# Designing a minibinder against a Bacteroidota alkylhydroperoxidase

The chemical problem at this site on the Bacteroidota alkylhydroperoxidase is that greasy and charged groups lie side by side. Its helices display isoleucine, leucine, methionine and aromatic rings among glutamates, lysines and histidines, so a binder must cover nonpolar surface while compensating the polar groups it deprives of water.

Target sequence: MEKRISIHNLEPKAYKALIGLEEYLSNTDISLTLKQLIKIRSSQINNCAFCINMHTKEALANGETQRRIFLLSAWREALDFYTDQEKVVIEMTEEITLIHQHGLRSETYQKALKVFNENQIAQIIMAIITINTWNRIAVSTHKPIVD

Starting binder, 69 residues: MTFEEVAEEYRKKGRKLEKLPADEEGNSYALIVENKDGSAILFWFDKNGLIAELNVKNAKEAKSIVGYI

Structure prediction before any mutation:
Amino acid sequence: MEKRISIHNLEPKAYKALIGLEEYLSNTDISLTLKQLIKIRSSQINNCAFCINMHTKEALANGETQRRIFLLSAWREALDFYTDQEKVVIEMTEEITLIHQHGLRSETYQKALKVFNENQIAQIIMAIITINTWNRIAVSTHKPIVD
Amino acid sequence: MTFEEVAEEYRKKGRKLEKLPADEEGNSYALIVENKDGSAILFWFDKNGLIAELNVKNAKEAKSIVGYI
């Protein structure tokens, strides 16, 4: 894979702004488990190897199971493995990541209102947008997996 | 403000510090400072000085953020 630019070296102010979103998300009341499901599922859909590797390691270190990670891409066939909140979050993640298809569907939004308040829904949407931004940076710049 | 100046300030305050390279190319560095309440401060530096200072929930999340750089 060809070596590409490093945006944080060339345009540090852009990265400062993005890291500001991470500071915001760090201080929301959305659980780390939900944030990690968001990050992994978006990264799978966007084919971001760097982000999949990073966030699956972080999730395992936080007590997530390999089985839940392995099943995540097929979660609709594995509903008993996820809570009602998790299922809504995964569905929102798919629809907002694949924004060009149907956007966030009315049915999904109504499900979210049953298990989250409006502030939490805003936080979830912002978490999904943020990981999609990182996915796009990593994929577009060929960010390498390093251990 | 330089990496060394920030590190010395918090070392004098007795805080737990961790220095990490912030990118694989070695062009930037992070300093993670753990507060007594368990929260953390992430400082990101490059060759020109301090780029960002972030207040985060804990050192684990600070390290996760460094992973994007």

At the outset, the binder's fourth strand offers backbone hydrogen bonds to target K16, E23 and N27. W44, on its third strand, covers target H8, P12, Y15 and I19, and its second helix brings E61, S64, I65 and Y68 to the interface.

All structures and binding effects described here come from prediction, not laboratory measurement. Each trial makes substitutions in the best design so far, called the reference, and is compared with it.

1. N27M/E61D is worth a look, because it is predicted to impair binding. Binder loop position 27 only grazes target N9 either way, and the shorter aspartate in the second helix keeps the hydrogen bond to target S26. Binder Y68 shifts from target E22 toward F50 and binder I69 loses a backbone bond to target K143, but the substituted residues themselves explain little.

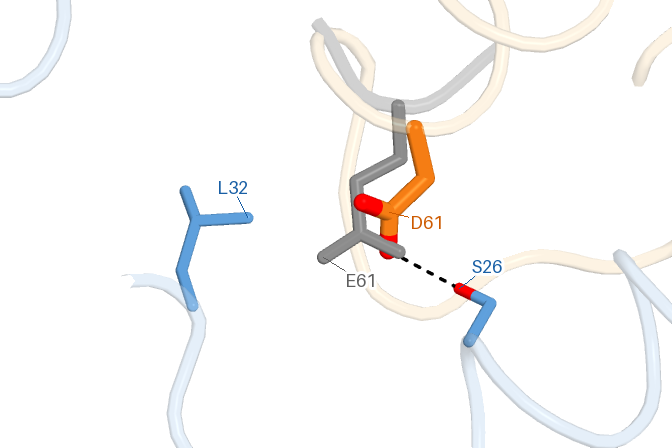
E61D beside target S26 and L32, with the old side chain gray, the new one orange and target residues blue. Dashes in these pictures mark polar contacts in a single prediction; the text goes by what most predictions agree on, which may be fewer bonds.

2. Computed for D23S/Y68I: weaker binding. Serine in the binder's loop gives up the aspartate's hydrogen bond to target H8. Isoleucine at 68 still lies against target E22, M54 and W134, but the hydrogen bonds to target H55 and Y15 disappear. Lost polar contacts at either position could be responsible.

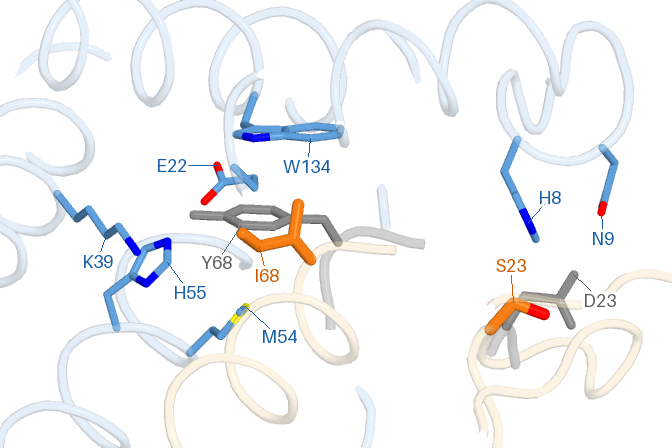
Y68I and D23S among target residues including H8, E22, M54, H55 and W134.

3. Variant K57N/S64V shows a large loss in predicted affinity. In the reference, loop residue K57 bonds through its backbone to target S26, and S64 hydrogen-bonds to target E58. Valine has no hydroxyl to offer, but the variant cannot be placed reliably on the target, so the cause stays open.

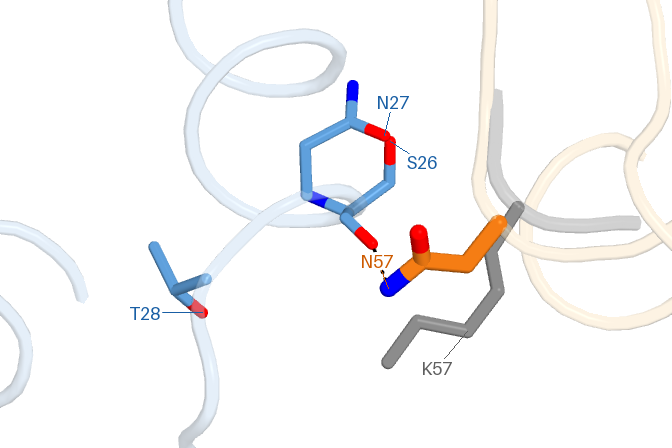
K57N with target S26, N27 and T28.

4. When introduced into this binder, I51V/G67Q impairs modelled binding. Valine on the fourth strand preserves the backbone bond to target K16. Glutamine in the second helix rests against target M54 and hydrogen-bonds to target E58, where glycine made only glancing contact. Those apparent gains do not explain the loss, though binder Y68 and I69 shift as in trial 1.

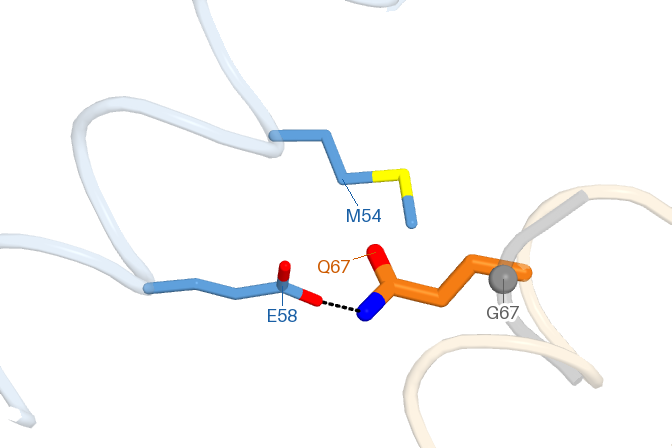
G67Q with target M54 and E58.

5. The computed verdict on D46F/K60F is improved binding, and this design becomes the reference. On the third strand, an aspartate with no lasting contact gives way to a ring against target N9 and P12. In the second helix, lysine merely brushed target A61 and N62, whereas phenylalanine settles among target L32, E58, A61 and N62. Both rings plausibly bury exposed surface, and neither can be credited alone.

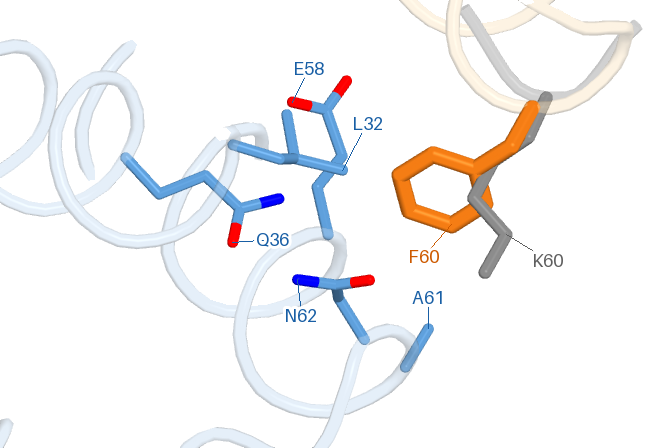
K60F with target L32, Q36, E58, A61 and N62.

6. Swapping in W44Y/I51V is expected to leave a weaker binder. Tryptophan spans target P12, Y15, K16 and I19 in the reference, while tyrosine reaches only I19. Valine touches target K16 but loses the backbone bond to it, along with the contact to target P12. Both strands give up contacts, so the blame cannot be divided.

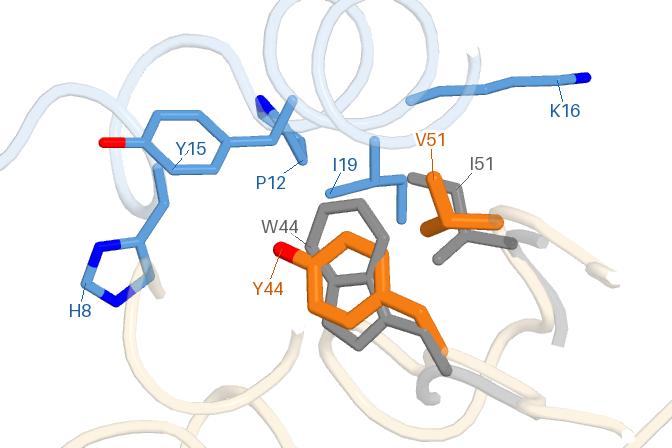
W44Y and I51V with target H8, P12, Y15, K16 and I19.

7. F60H/Y68L deserves a look, because it lowers predicted affinity. The more polar histidine makes no stable contact with the patch that F60 covered. Leucine at 68, like isoleucine earlier, keeps target E22, M54 and W134 but lets go of H55. Aliphatic side chains seem to reproduce only the nonpolar part of tyrosine's role.

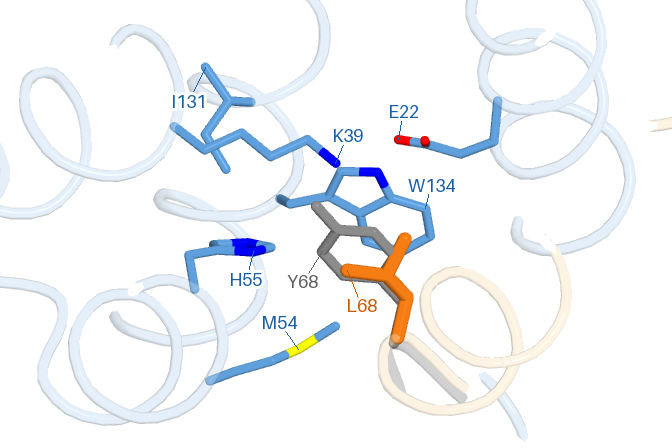
Y68L with target E22, K39, M54, H55, I131 and W134.

8. For I51V/F60L, the computation gives weaker binding. Valine keeps the backbone bond to target K16 but no longer reaches target P12. Leucine retains target N62 while losing L32, E58 and A61, which suggests that a branched chain covers this patch less well than a flat ring.

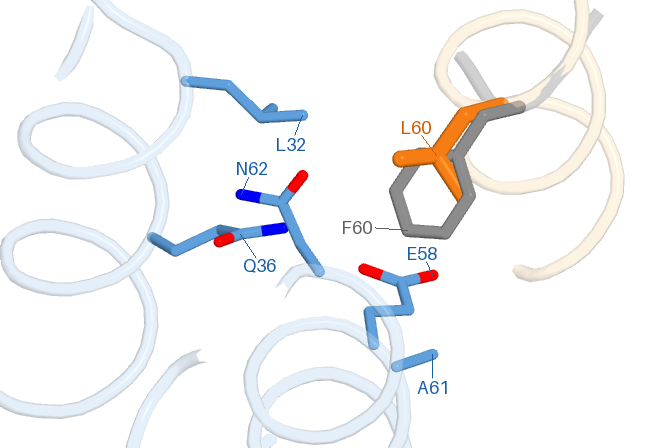
F60L with target L32, Q36, E58, A61 and N62.

9. Variant V56H/S64E brings a large predicted affinity loss. Histidine on the fourth strand adds contact with target E23 and a hydrogen bond to target S26, but binder K57 and E61 lose their own bonds to that serine. Glutamate at 64 bonds to target Q36 and pairs with target K39, yet presses its charge against target E58, the former partner of S64. Repulsion and disrupted bonding probably outweigh the additions.

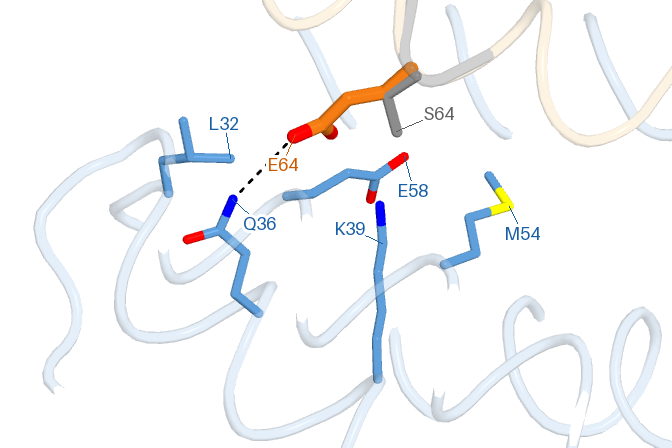
S64E with target L32, Q36, K39, M54 and E58.

10. Introduced into the reference, F60L/G67S weakens predicted binding. Serine gains a contact with target M54, but leucine now only skims target L32, and the backbone bond from binder I69 to target K143 goes. Uncovering the phenylalanine's patch is again a likely contributor.

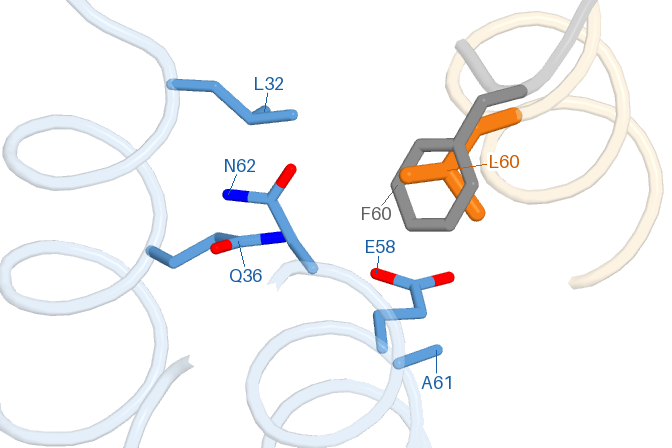
F60L near target L32, Q36, E58, A61 and N62.

11. The modelled verdict on L54T/V56L is essentially unchanged binding, so the reference stays. On the fourth strand, threonine meets target I19 and E23 just as leucine did, while the larger residue at 56 extends from target S26 to E23. These positions appear to tolerate modest changes in size.

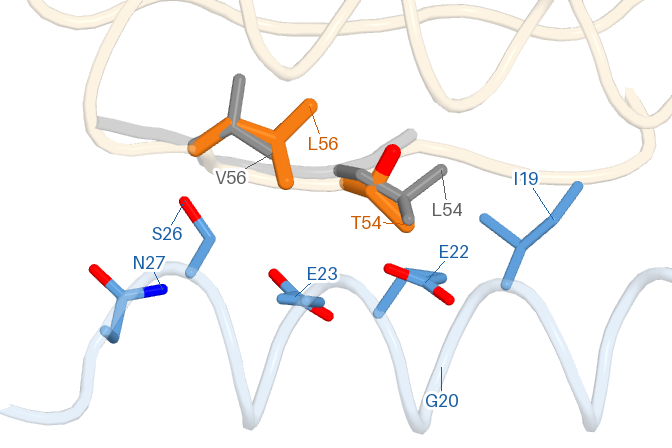
V56L and L54T with target residues including I19, E23, S26 and N27.

12. Swapping in F46M/E61D is predicted to leave about as good a binder, and the pair is not kept. Methionine holds target P12 but not N9. Aspartate keeps the hydrogen bond to target S26 while giving up target L32 and the salt bridge to target K35. Neither that bridge nor a ring at 46 looks indispensable.

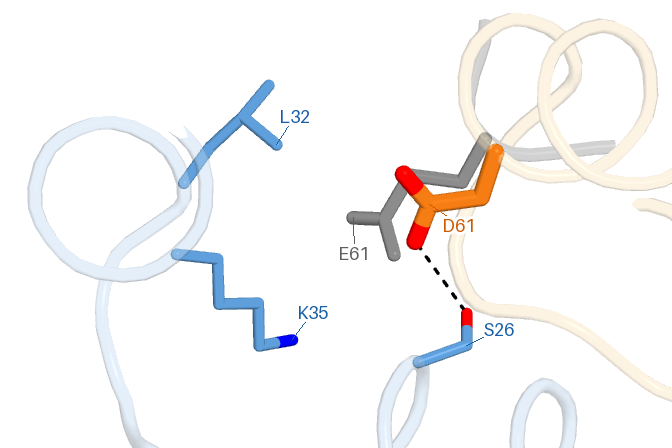
E61D with target S26, L32 and K35.

13. L54A/G67N is worth a look, because it improves predicted binding, and both substitutions enter the reference. Alanine keeps target E23 and releases I19, while nearby binder A52 now meets target K16 and I19, perhaps because the strand settles differently. Asparagine adds contact with target M54 and a hydrogen bond to target E58. Glutamine did the same in the losing pair of trial 4, so these contacts alone do not guarantee a gain.

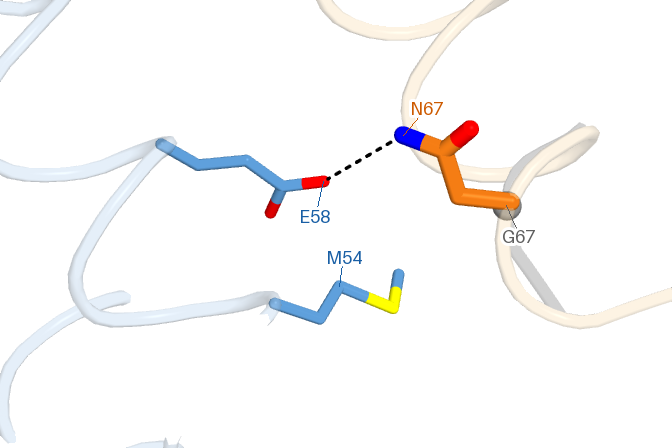
G67N with target M54 and E58.

14. Computed for N48D/A59V: practically unaltered binding. Neither loop position 48 nor position 59 in the second helix engages the target consistently, before or after substitution, which fits the neutral result. The reference is retained.

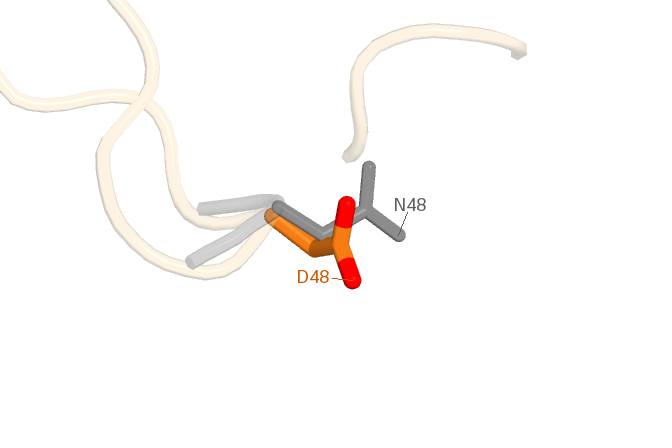
N48D, with no target residue near enough to be drawn.

15. Variant G49E/N55K comes out near parity in predicted affinity and is not adopted. Both positions lie on the fourth strand, where 49 has no persistent target contact. Position 55 bonds to target E23 and N27 through its backbone, which lysine supplies just as asparagine does.

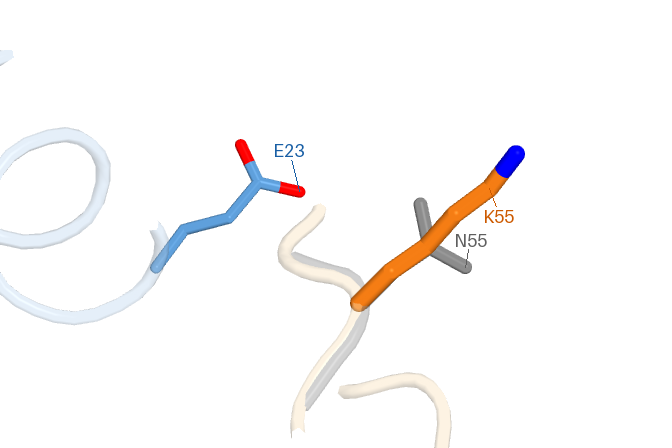
N55K with target E23.

16. When introduced into this binder, V56S/I65D severely impairs computed binding. Serine exchanges valine's packing against target S26 for a hydrogen bond. Isoleucine at 65 lay against target I19 and E22, whereas aspartate abandons I19 and sets a negative charge beside E22. Trading hydrophobic cover for repulsion is a plausible cause, although the serine may contribute.

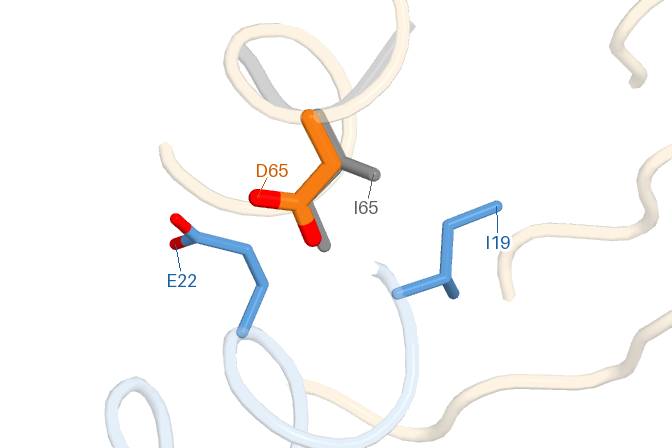
I65D with target I19 and E22.

17. The predicted verdict on E61H/I69H is greatly reduced binding. Histidine at 61 hydrogen-bonds to target E22 as well as S26. At the binder's C-terminus, the other histidine still lies against target H8 and Y15, with a backbone bond moving from H8 to Y15. Binder F60 slips off target L32, among other peripheral losses, but the contacts do not readily explain so large a drop.

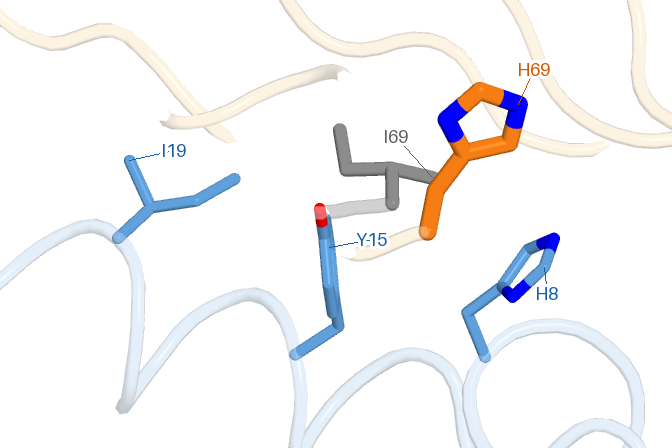
I69H with target H8, Y15 and I19.

18. Swapping in W44V/N55Q leaves predicted binding about level, and the reference stands. Glutamine preserves the backbone bonds at 55. Valine keeps only target I19, giving up H8, P12 and Y15. Neighbours may compensate, since binder S28 takes over target H8 from binder D23, and binder I51 regains target P12. The loss in trial 6 therefore cannot simply be read as a need for tryptophan.

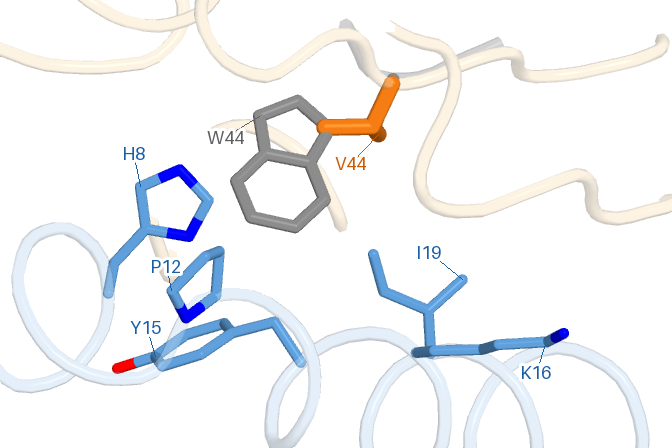
W44V with target H8, P12, Y15, K16 and I19.

19. F60L/I65A merits a look, because it weakens modelled binding. Leucine only grazes target L32 and N62, where phenylalanine covered L32, E58 and A61. Alanine keeps target E22 but falls short of I19. Both substitutions thin the nonpolar face of the second helix, which probably accounts for the loss.

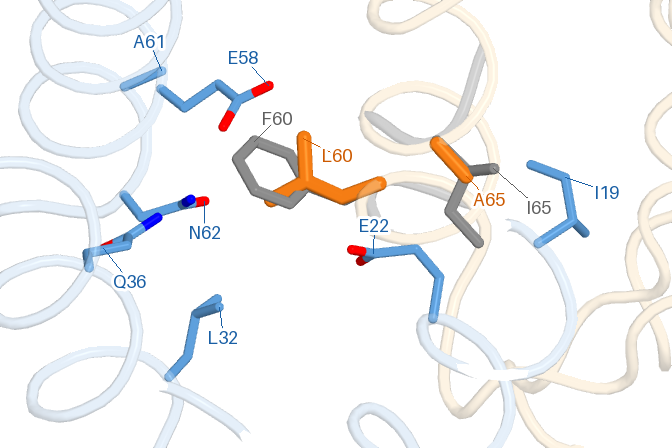
F60L and I65A with target residues including I19, E22, L32, E58 and A61.

The best design overall is the one from trial 13, which carries D46F/L54A/K60F/G67N and is predicted to bind far better than the starting binder, with a confidently modelled interface.

Final binder: MTFEEVAEEYRKKGRKLEKLPADEEGNSYALIVENKDGSAILFWFFKNGLIAEANVKNAFEAKSIVNYI

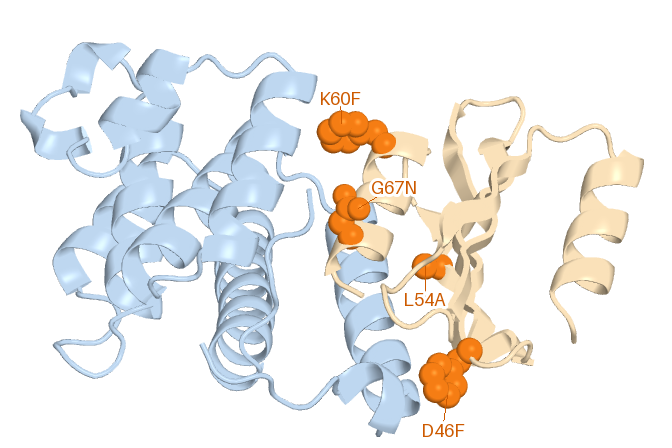
The whole final complex, with the target pale blue, the binder pale orange and side chains that differ from the start as orange spheres.

What the predictions favor on this target is a binder whose second helix combines hydrophobic bulk with neutral hydrogen bonding. That means phenylalanine at 60 over target L32, E58 and A61, isoleucine at 65 against target I19, and tyrosine at 68 to cover target M54 and W134 while bonding to H55. Small uncharged polar residues, serine at 64 and asparagine at 67, suit target E58. Because substitutions came in pairs, these individual preferences remain inferences.

The binder's strands look more forgiving. The favored design has a nonpolar side chain at 46 against target P12 and alanine at 54, while position 55 works through its backbone and position 44 can be as small as valine in at least one setting.

The predictions argue against acids at binder positions 64 and 65, which face target glutamates, and against replacing the rings at 60 and 68 with aliphatic chains. Histidines at 61 and 69 together fare badly, as does every pair containing I51V or a polar residue at 56. Extra hydrogen bonds seem a poor bargain here when they cost hydrophobic cover or bring like charges together.